# Replacements in a minibinder against a cyclic nucleotide-binding domain

The target is a cyclic nucleotide-binding domain-containing protein from Desulfosarcina.

Target sequence: MESAASIPLTDRILHLKNIEIFADLSVNELAAVASVTQEAFFDAGDVVFREGDHGDTLFLILDGDVAVIKDCNVDKAIELDSIGAGDYFGEMALFGDDRRSATIQVKNEARFLTLHKLELQEIVREYPQIALHVCRVLSMRIRRLHGKISDHSC

Starting binder sequence: MSRRSRSRRRSREERREELREEFEEAEEEMLEQLEELLKDYQEVKEKYEKSGNEDDLREYLKHHRNIMRFLQDLFEFLKEELEEMEEIAR

Computed backbone of the complex, before any changes:
Amino acid sequence: MESAASIPLTDRILHLKNIEIFADLSVNELAAVASVTQEAFFDAGDVVFREGDHGDTLFLILDGDVAVIKDCNVDKAIELDSIGAGDYFGEMALFGDDRRSATIQVKNEARFLTLHKLELQEIVREYPQIALHVCRVLSMRIRRLHGKISDHSC
Amino acid sequence: MSRRSRSRRRSREERREELREEFEEAEEEMLEQLEELLKDYQEVKEKYEKSGNEDDLREYLKHHRNIMRFLQDLFEFLKEELEEMEEIAR
């Protein structure tokens, strides 16, 4: 067991800077976010959460790969995407009582930083510009969904 | 695909595009307003940081509350649209 597996604050800041939604934050803003992150570890095959679960935590991928799986009813599960280091998931949970929109399954051993919505809300009170960056990322996601809908024929 | 079928499909696409454009226009206006609020907030924050007086602190806190309220409204606006779009995409 790695008893010294805790990631120093400075390394957390560097990881956060590589994440799209935090990339434009100042060093002070990154430090504030980094100070409230926690580490999470999952083995290959583990399910981080399932579509429909209540969620309140954003996951930032430090290492490893995860599958994004949709339509997890009894008859059909479709892997939509595979994402890895520098990516994130679970950001929709930050909007209150949203349910998880997809199942996340770890493809190989993975490490994450986690950010709870209550902690983010406290940070936003001090640094409201963080919320602007989050809103811009959400806006881009909505625009991508608009594009998908316009491509469907039925 | 018949000519009538293609015509009806284009009409639906035109309507979806109009709804998308309406959302994007409203979203853009809200994000621009937020940027203005943040600029005003930063000016008031800097003024308080230089002066340290109570009147500037009150103004700074007032702007902070205004931004937080606006952010709550913006989050709700984005959340509702995203939920609607995900429903349609199913």
């Amino acid at each position: 067991m790695e008893s010294a597996a805790s990631i120093p604050l400075t390394d957390r800041i560097l990881h956060l800077k590589n994440i799209e939604i935090f990339a434009d934050l100042s060093v002070n803003e990154l430090a504030a976010v980094a100070s409230v992150t926690q580490e999470a570890f999952f083995d290959a095959g583990d399910v981080v959460f399932r579509e429909g679960d209540h969620g309140d935590t954003l996951f930032l991928i430090l290492d490893g790969d995860v599958a994004v799986i949709k339509d997890c009813n009894v008859d059909k599960a479709i892997e939509l995407d595979s994402i890895g280091a520098g990516d994130y998931f679970g950001e929709m949970a930050l909007f209150g009582d949203d349910r998880r929109s997809a199942t996340i399954q770890v493809k190989n051993e993975a490490r994450f930083l986690t950010l709870h919505k209550l902690e983010l809300q406290e940070i936003v009170r001090e640094y409201p510009q963080i919320a602007l960056h989050v809103c811009r990322v959400l806006s881009m996601r909505i625009r991508r969904l608009h594009g998908k809908i316009s491509d469907h024929s039925c | 695909m018949s000519r009538r079928s293609r015509s009806r499909r284009r009409s639906r696409e035109e309507r979806r595009e109009e709804l998308r454009e309406e959302f994007e226009e409203a979203e853009e206006e809200m994000l621009e307003q937020l940027e203005e609020l943040l600029k005003d907030y930063q000016e008031v924050k800097e003024k308080y940081e230089k002066s340290g007086n109570e009147d500037d602190l009150r103004e700074y806190l007032k702007h902070h509350r205004n931004i937080m309220r606006f952010l709550q409204d913006l989050f709700e606006f984005l959340k509702e649209e995203l939920e609607e779009m995900e429903e349609i995409a199913r």

Nothing here is measured: every structure and outcome is a computer prediction.

1. We begin with three binder replacements: Leu38 to Asn in the first helix, and Met85 to Phe and Ala89 to Ile in the second. The starting binder cannot be placed reliably on the target, so its contacts are unknown. Predicted binding is reduced. The variant's placement is also uncertain, leaving no structural explanation.

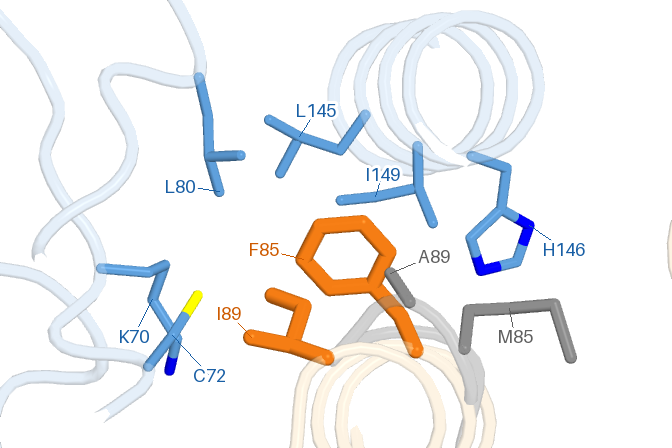
Met85 to Phe and Ala89 to Ile, with old side chains gray, new ones orange, and target residues, including Leu145, His146 and Ile149, blue. Here and below, any dashes link polar atoms that lie close in one sampled model; the text follows the consensus of the predictions, so the two can differ.

2. Back on the starting sequence, we change Leu38 to Ala and Lys79 to Glu, neither with known partners. Again, predicted binding is reduced. The variant trims a hydrophobic side chain and reverses a charge, but without a dependable pose we cannot say which matters.

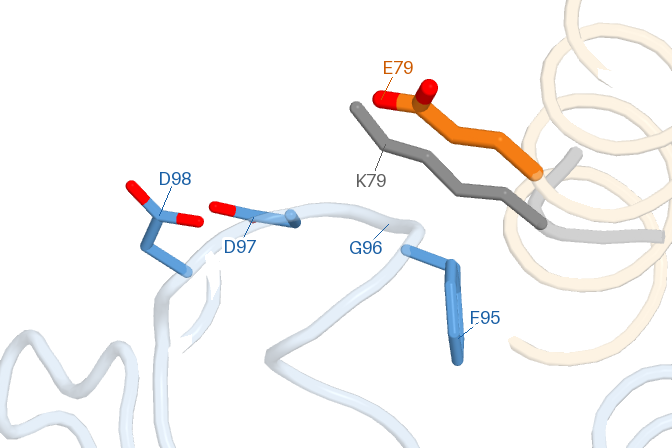
Lys79 to Glu, beside target Phe95, Asp97 and Asp98.

3. Next comes His64 to Gln, in the second helix of the still unplaced binder. Predicted binding is greatly improved, and this variant becomes the parent sequence, on which further replacements are made. A definite pose emerges, with Gln64 lying against target Arg125 and hydrogen bonding to its backbone. A flexible amide probably reaches that backbone more easily than a histidine ring does.

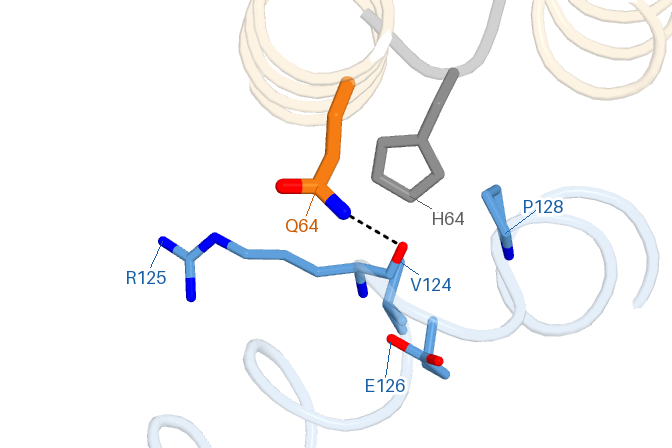
His64 to Gln, with target Val124, Arg125 and Glu126.

4. Now we change Leu38 to Ile and Met85 to Ala. The leucine rests on target Pro128 and Leu132, the methionine on target Leu145, His146 and Ile149. The pair improves predicted binding, and both are kept. Ile38 retains the same partners, while Ala85 keeps only Leu145. Elsewhere, binder Glu28 and Lys45 gain salt bridges to target Arg143 and Glu126, respectively. A smaller residue at 85 may let the helices settle differently, though neither replacement is tested alone.

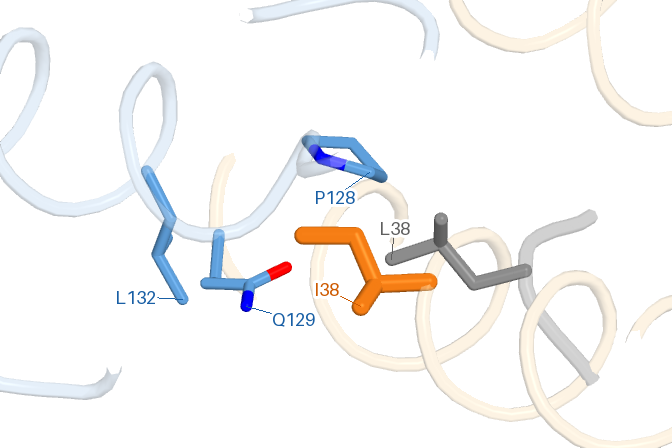
Leu38 to Ile, with target Pro128, Gln129 and Leu132.

5. This variant combines Glu27 to Val, Tyr41 to Gln and Glu81 to Val. Glu27 hydrogen bonds to target Ser139 and pairs with target Arg143, Tyr41 bonds to the target backbone at Arg125 and Glu126, and Glu81 grazes target Ile142. Predicted binding is improved, and all three enter the parent sequence. Val27 and Gln41 make only light contact, but Val81 sits against Ile142, and binder Glu24 gains a hydrogen bond to target His146. Matching a hydrophobic partner at 81 may help outweigh the lost polar bonds, but the credit cannot be divided.

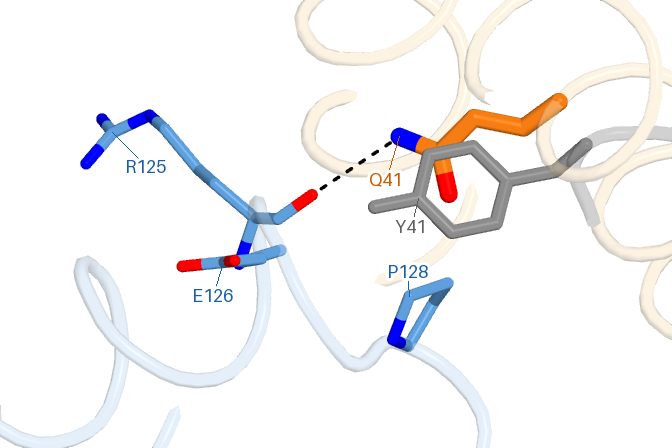
Tyr41 to Gln, near target Arg125, Glu126 and Pro128.

6. We revisit two of those positions with Gln41 to Arg and Val81 to Ile. The glutamine brushes target Arg125 and Pro128, and the valine meets target Ile142. Predicted binding is sharply reduced. Arg41 restores the backbone hydrogen bonds that tyrosine made, and Ile81 still meets Ile142, yet binder Arg20 loses its packing with target Ile149, and binder Glu24 with target His146. The added bulk may disturb the fit along the helices.

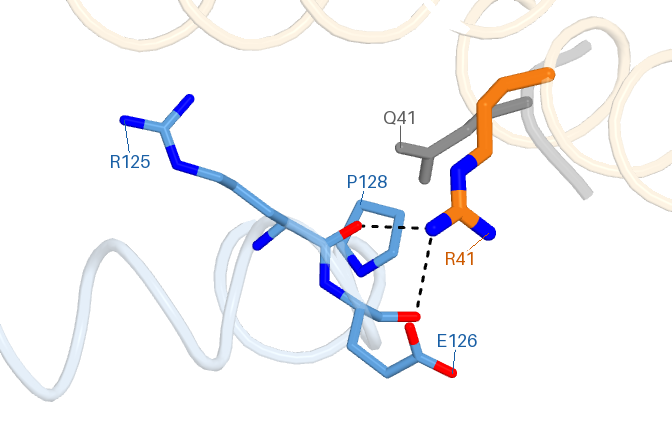
Gln41 to Arg, near target Arg125, Glu126 and Pro128.

7. Consider Glu17 to Met together with Phe75 to Lys. Glu17 only just reaches target Ser150, whereas Phe75 nestles among target Leu94, Phe95, Val134 and Cys135. This variant has reduced predicted binding. Met17 stays peripheral, and Lys75 contacts target Met92 and Phe95. The likelier cost is exchanging an aromatic ring for a charge in a hydrophobic patch.

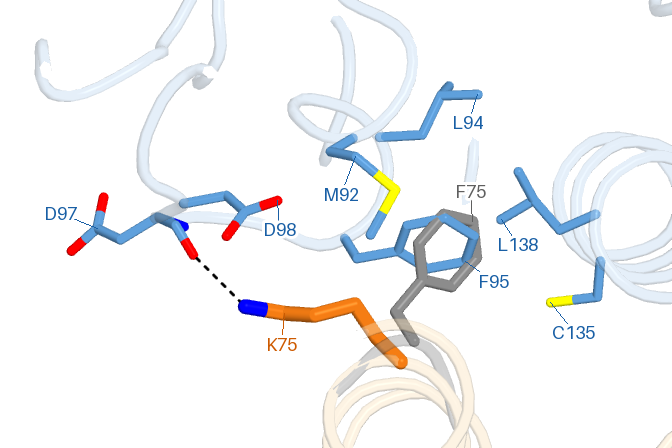
Phe75 to Lys, among target Met92, Leu94, Phe95 and Cys135.

8. Here the replacements are Glu28 to Lys and Gln41 to Ser. Glu28 forms a salt bridge with target Arg143, and Gln41 lightly contacts target Arg125 and Pro128. We see a large reduction in predicted binding. Neither new residue holds a steady contact, and binder Glu24 loses its bond to target His146. Placing a positive charge near Arg143 is a plausible cause, although the shorter serine may contribute.

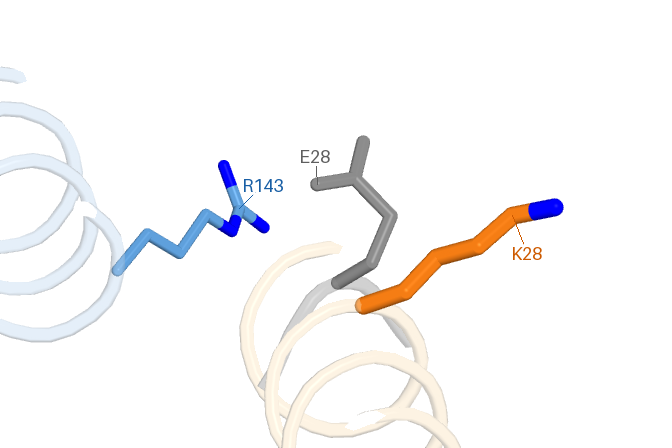
Glu28 to Lys, with target Arg143.

9. A single replacement follows, Gln64 to Phe, at the residue that hydrogen bonds to the backbone of target Arg125. Predicted binding is strongly reduced. The ring lies against target Val124 and Arg125 but cannot supply that bond, and the distant link from binder Glu24 to target His146 disappears too. Hydrophobic contact seems a poor substitute for the amide here.

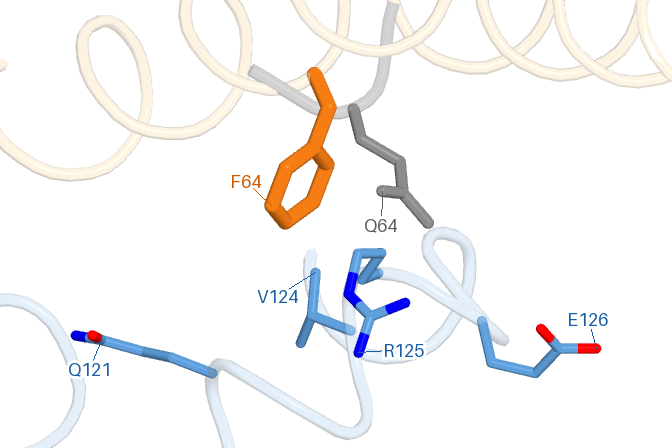
Gln64 to Phe, with target Gln121, Val124 and Arg125.

10. We next try Glu35 to Lys, Gln41 to Val and Leu71 to Ala. Glu35 touches target Leu132 and pairs with target Arg136, Gln41 skims target Arg125 and Pro128, and Leu71 rests on target Ala131. Together they reduce predicted binding. Lys35 keeps Leu132 but loses the salt bridge, while Val41 and Ala71 make only glancing contacts. Both the lost charge pair and the thinner packing could be responsible.

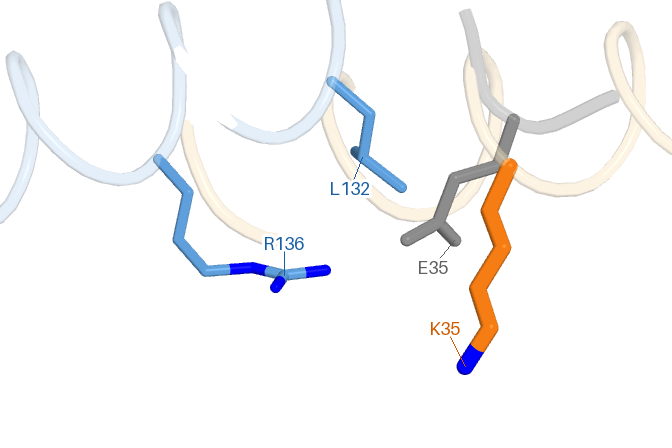
Glu35 to Lys, beside target Leu132 and Arg136.

11. Two leucines change in this variant, Leu31 to Trp and Leu71 to Phe. They contact target Cys135 and Ala131, respectively. Predicted binding is greatly reduced. Both rings reach more of the target, Trp31 adding Leu132 and Arg136, and Phe71 adding Phe95 and Cys135. However, binder Arg20 and Glu24 lose contacts with target Ile149 and His146. One or both rings may crowd the middle of the interface at the expense of its end.

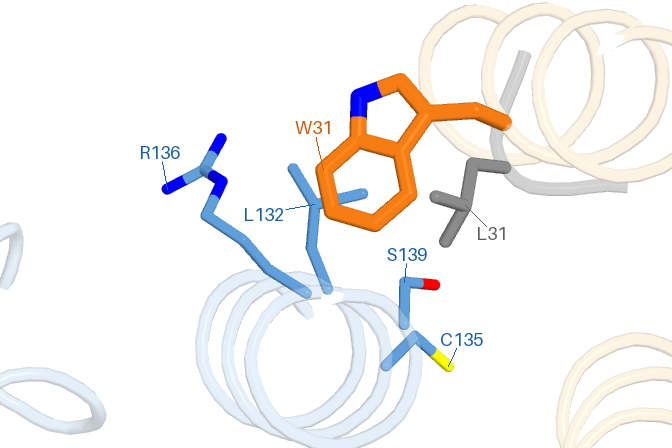
Leu31 to Trp, among target Leu132, Cys135 and Arg136.

12. We turn to Ala85 to Lys, where the alanine sits against target Leu145. The result is much reduced predicted binding. Lysine reaches target His146 as well, while binder Glu24 loses its hydrogen bond to that histidine. A long side chain here may interfere with the fit around His146, consistent with the earlier gain in the variant that removes Met85.

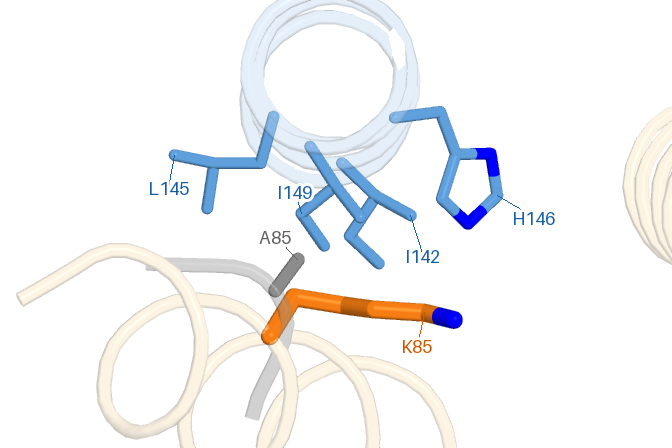
Ala85 to Lys, with target Leu145, His146 and Ile149.

13. Now take Glu13 to Arg and Leu71 to Ile. Glu13 has no lasting partner on the target, and Leu71 touches target Ala131. Predicted binding is improved, so both join the parent sequence. Arg13 brushes target Ser153 and Cys154, and Ile71 adds target Phe95 while keeping Ala131. Isoleucine may fit better by changing shape without adding volume, though the arginine could also help.

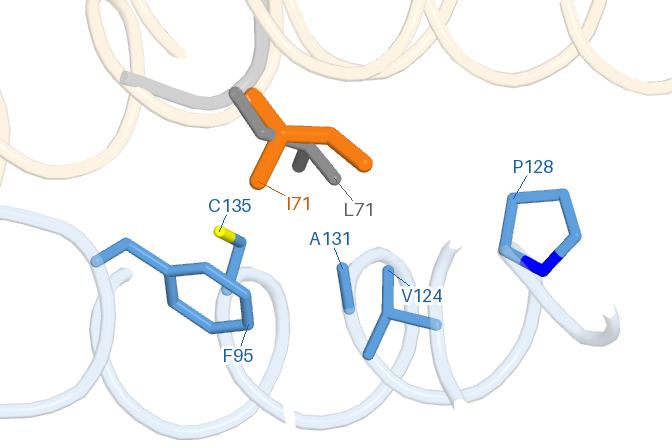
Leu71 to Ile, with target Phe95, Ala131 and Cys135.

14. This variant carries Gln64 to Tyr, Leu78 to Gln and Leu82 to Lys. Gln64 bonds to the target backbone at Arg125. Leu78 covers target Cys135, Leu138 and Ser139, and Leu82 covers target Met92, Arg141 and Ile142. Predicted binding is reduced by a wide margin. The binder shifts: Tyr64 bonds to the backbone of target Gln121, Gln78 bonds to target Arg141, and Lys82 moves to target Leu145. The new bonds apparently cannot make up for the original bond and the leucines' hydrophobic packing.

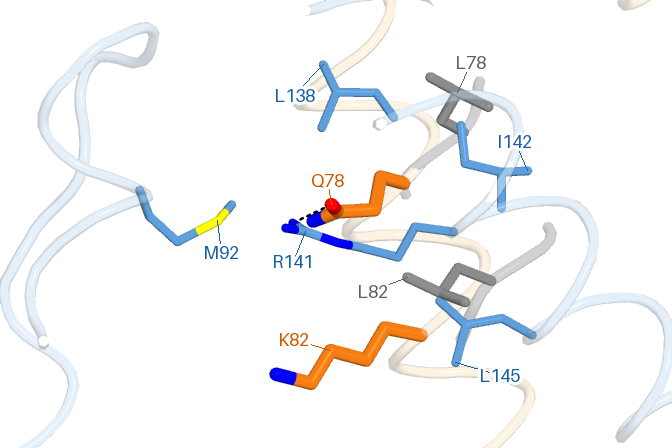
Leu78 to Gln and Leu82 to Lys near target Leu138, Arg141 and Leu145, with the old binder overlaid on the new pose.

15. We then change Gln72 to Leu and Ala89 to Leu. The glutamine grazes target Phe95, the alanine target Leu145 and Ile149. Predicted binding is essentially unchanged, and the parent sequence stands. Leu72 meets target Gln121, and Leu89 lies along target Leu145, Lys148 and Ile149. These gains may be cancelled as binder Glu24 and Glu28 lose their links to target His146 and Arg143.

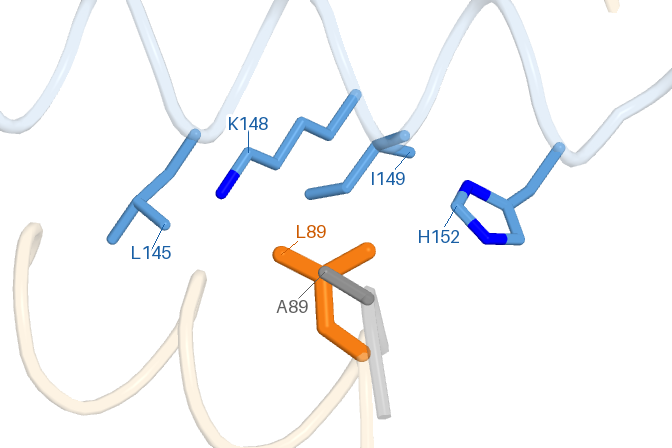
Ala89 to Leu, beside target Leu145, Lys148 and Ile149.

16. Arg3 to Asn alters a binder loop residue with no stable target contact. It leaves predicted binding about the same and is not kept. Asparagine finds no partner either, which probably explains the indifference.

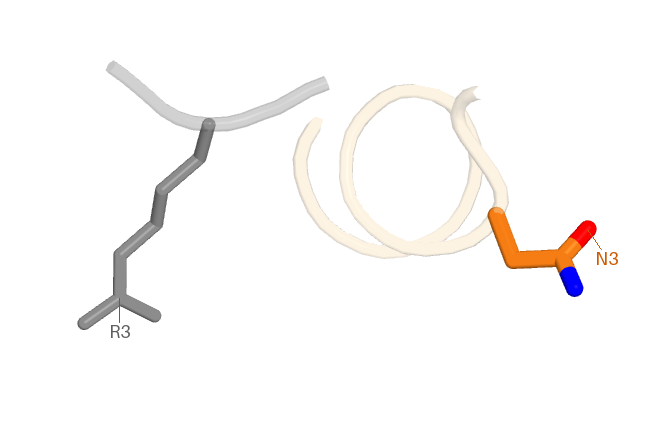
Arg3 to Asn, with the old binder overlaid on the new pose and no target residue near enough to draw.

17. Arg58 to Lys changes a second-helix residue that does not engage the target. Predicted binding is effectively unchanged, and the parent sequence is retained. Lysine preserves the charge and also stays clear of the interface, so it presumably alters little.

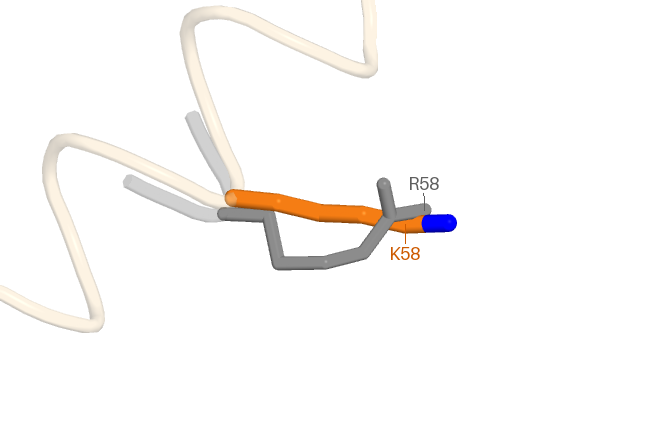
Arg58 to Lys, with no target residue close enough to show.

The best design is variant 13, with a confidently modelled interface and predicted binding greatly improved over the start. It carries Glu13 to Arg, Glu27 to Val, Leu38 to Ile, Tyr41 to Gln, His64 to Gln, Leu71 to Ile, Glu81 to Val and Met85 to Ala.

Final sequence: MSRRSRSRRRSRRERREELREEFEEAVEEMLEQLEELIKDQQEVKEKYEKSGNEDDLREYLKHQRNIMRFIQDLFEFLKEVLEEAEEIAR

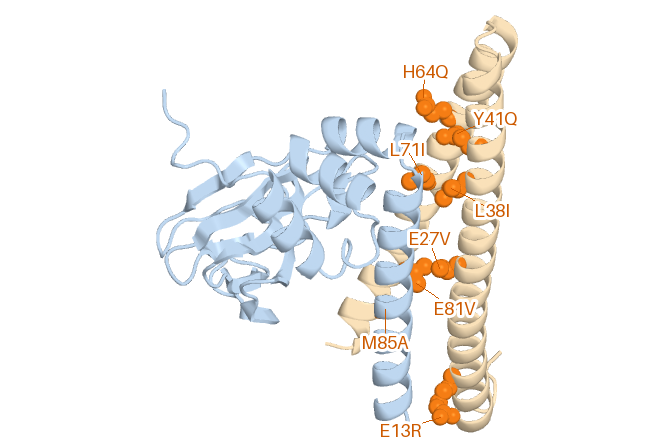
The final complex, with the target pale blue, the binder pale orange and the side chains that differ from the start as orange spheres.

So what does this target want from a binder? Most clearly, the predictions favor glutamine at binder position 64, bonded to the backbone of target Arg125. Along the same binder helix, they favor a hydrophobic stripe of Ile71, Phe75, Leu78, Val81 and Leu82, facing target Met92, Phe95 and the helix from Ala131 to Ile142, followed by a small alanine at 85. On the binder's first helix, Leu31 and Ile38 add moderately sized hydrophobic contacts, while acids meet the target's basic residues: binder Glu24 and Glu28 pair with Arg143, Glu35 pairs with Arg136, and Glu24 also bonds to His146. Binder Gln41 reaches the Arg125 backbone in the final model, and no variant replacing it does better.

The predictions disfavor a ring at 64 and lysine at 85, both tested alone. Combined replacements suggest also avoiding polar residues in the stripe, reversed charges at 28 and 35, and large aromatics at 31 and 71. Extra local contact often comes with losses around target His146, so each replacement is best judged across the whole interface.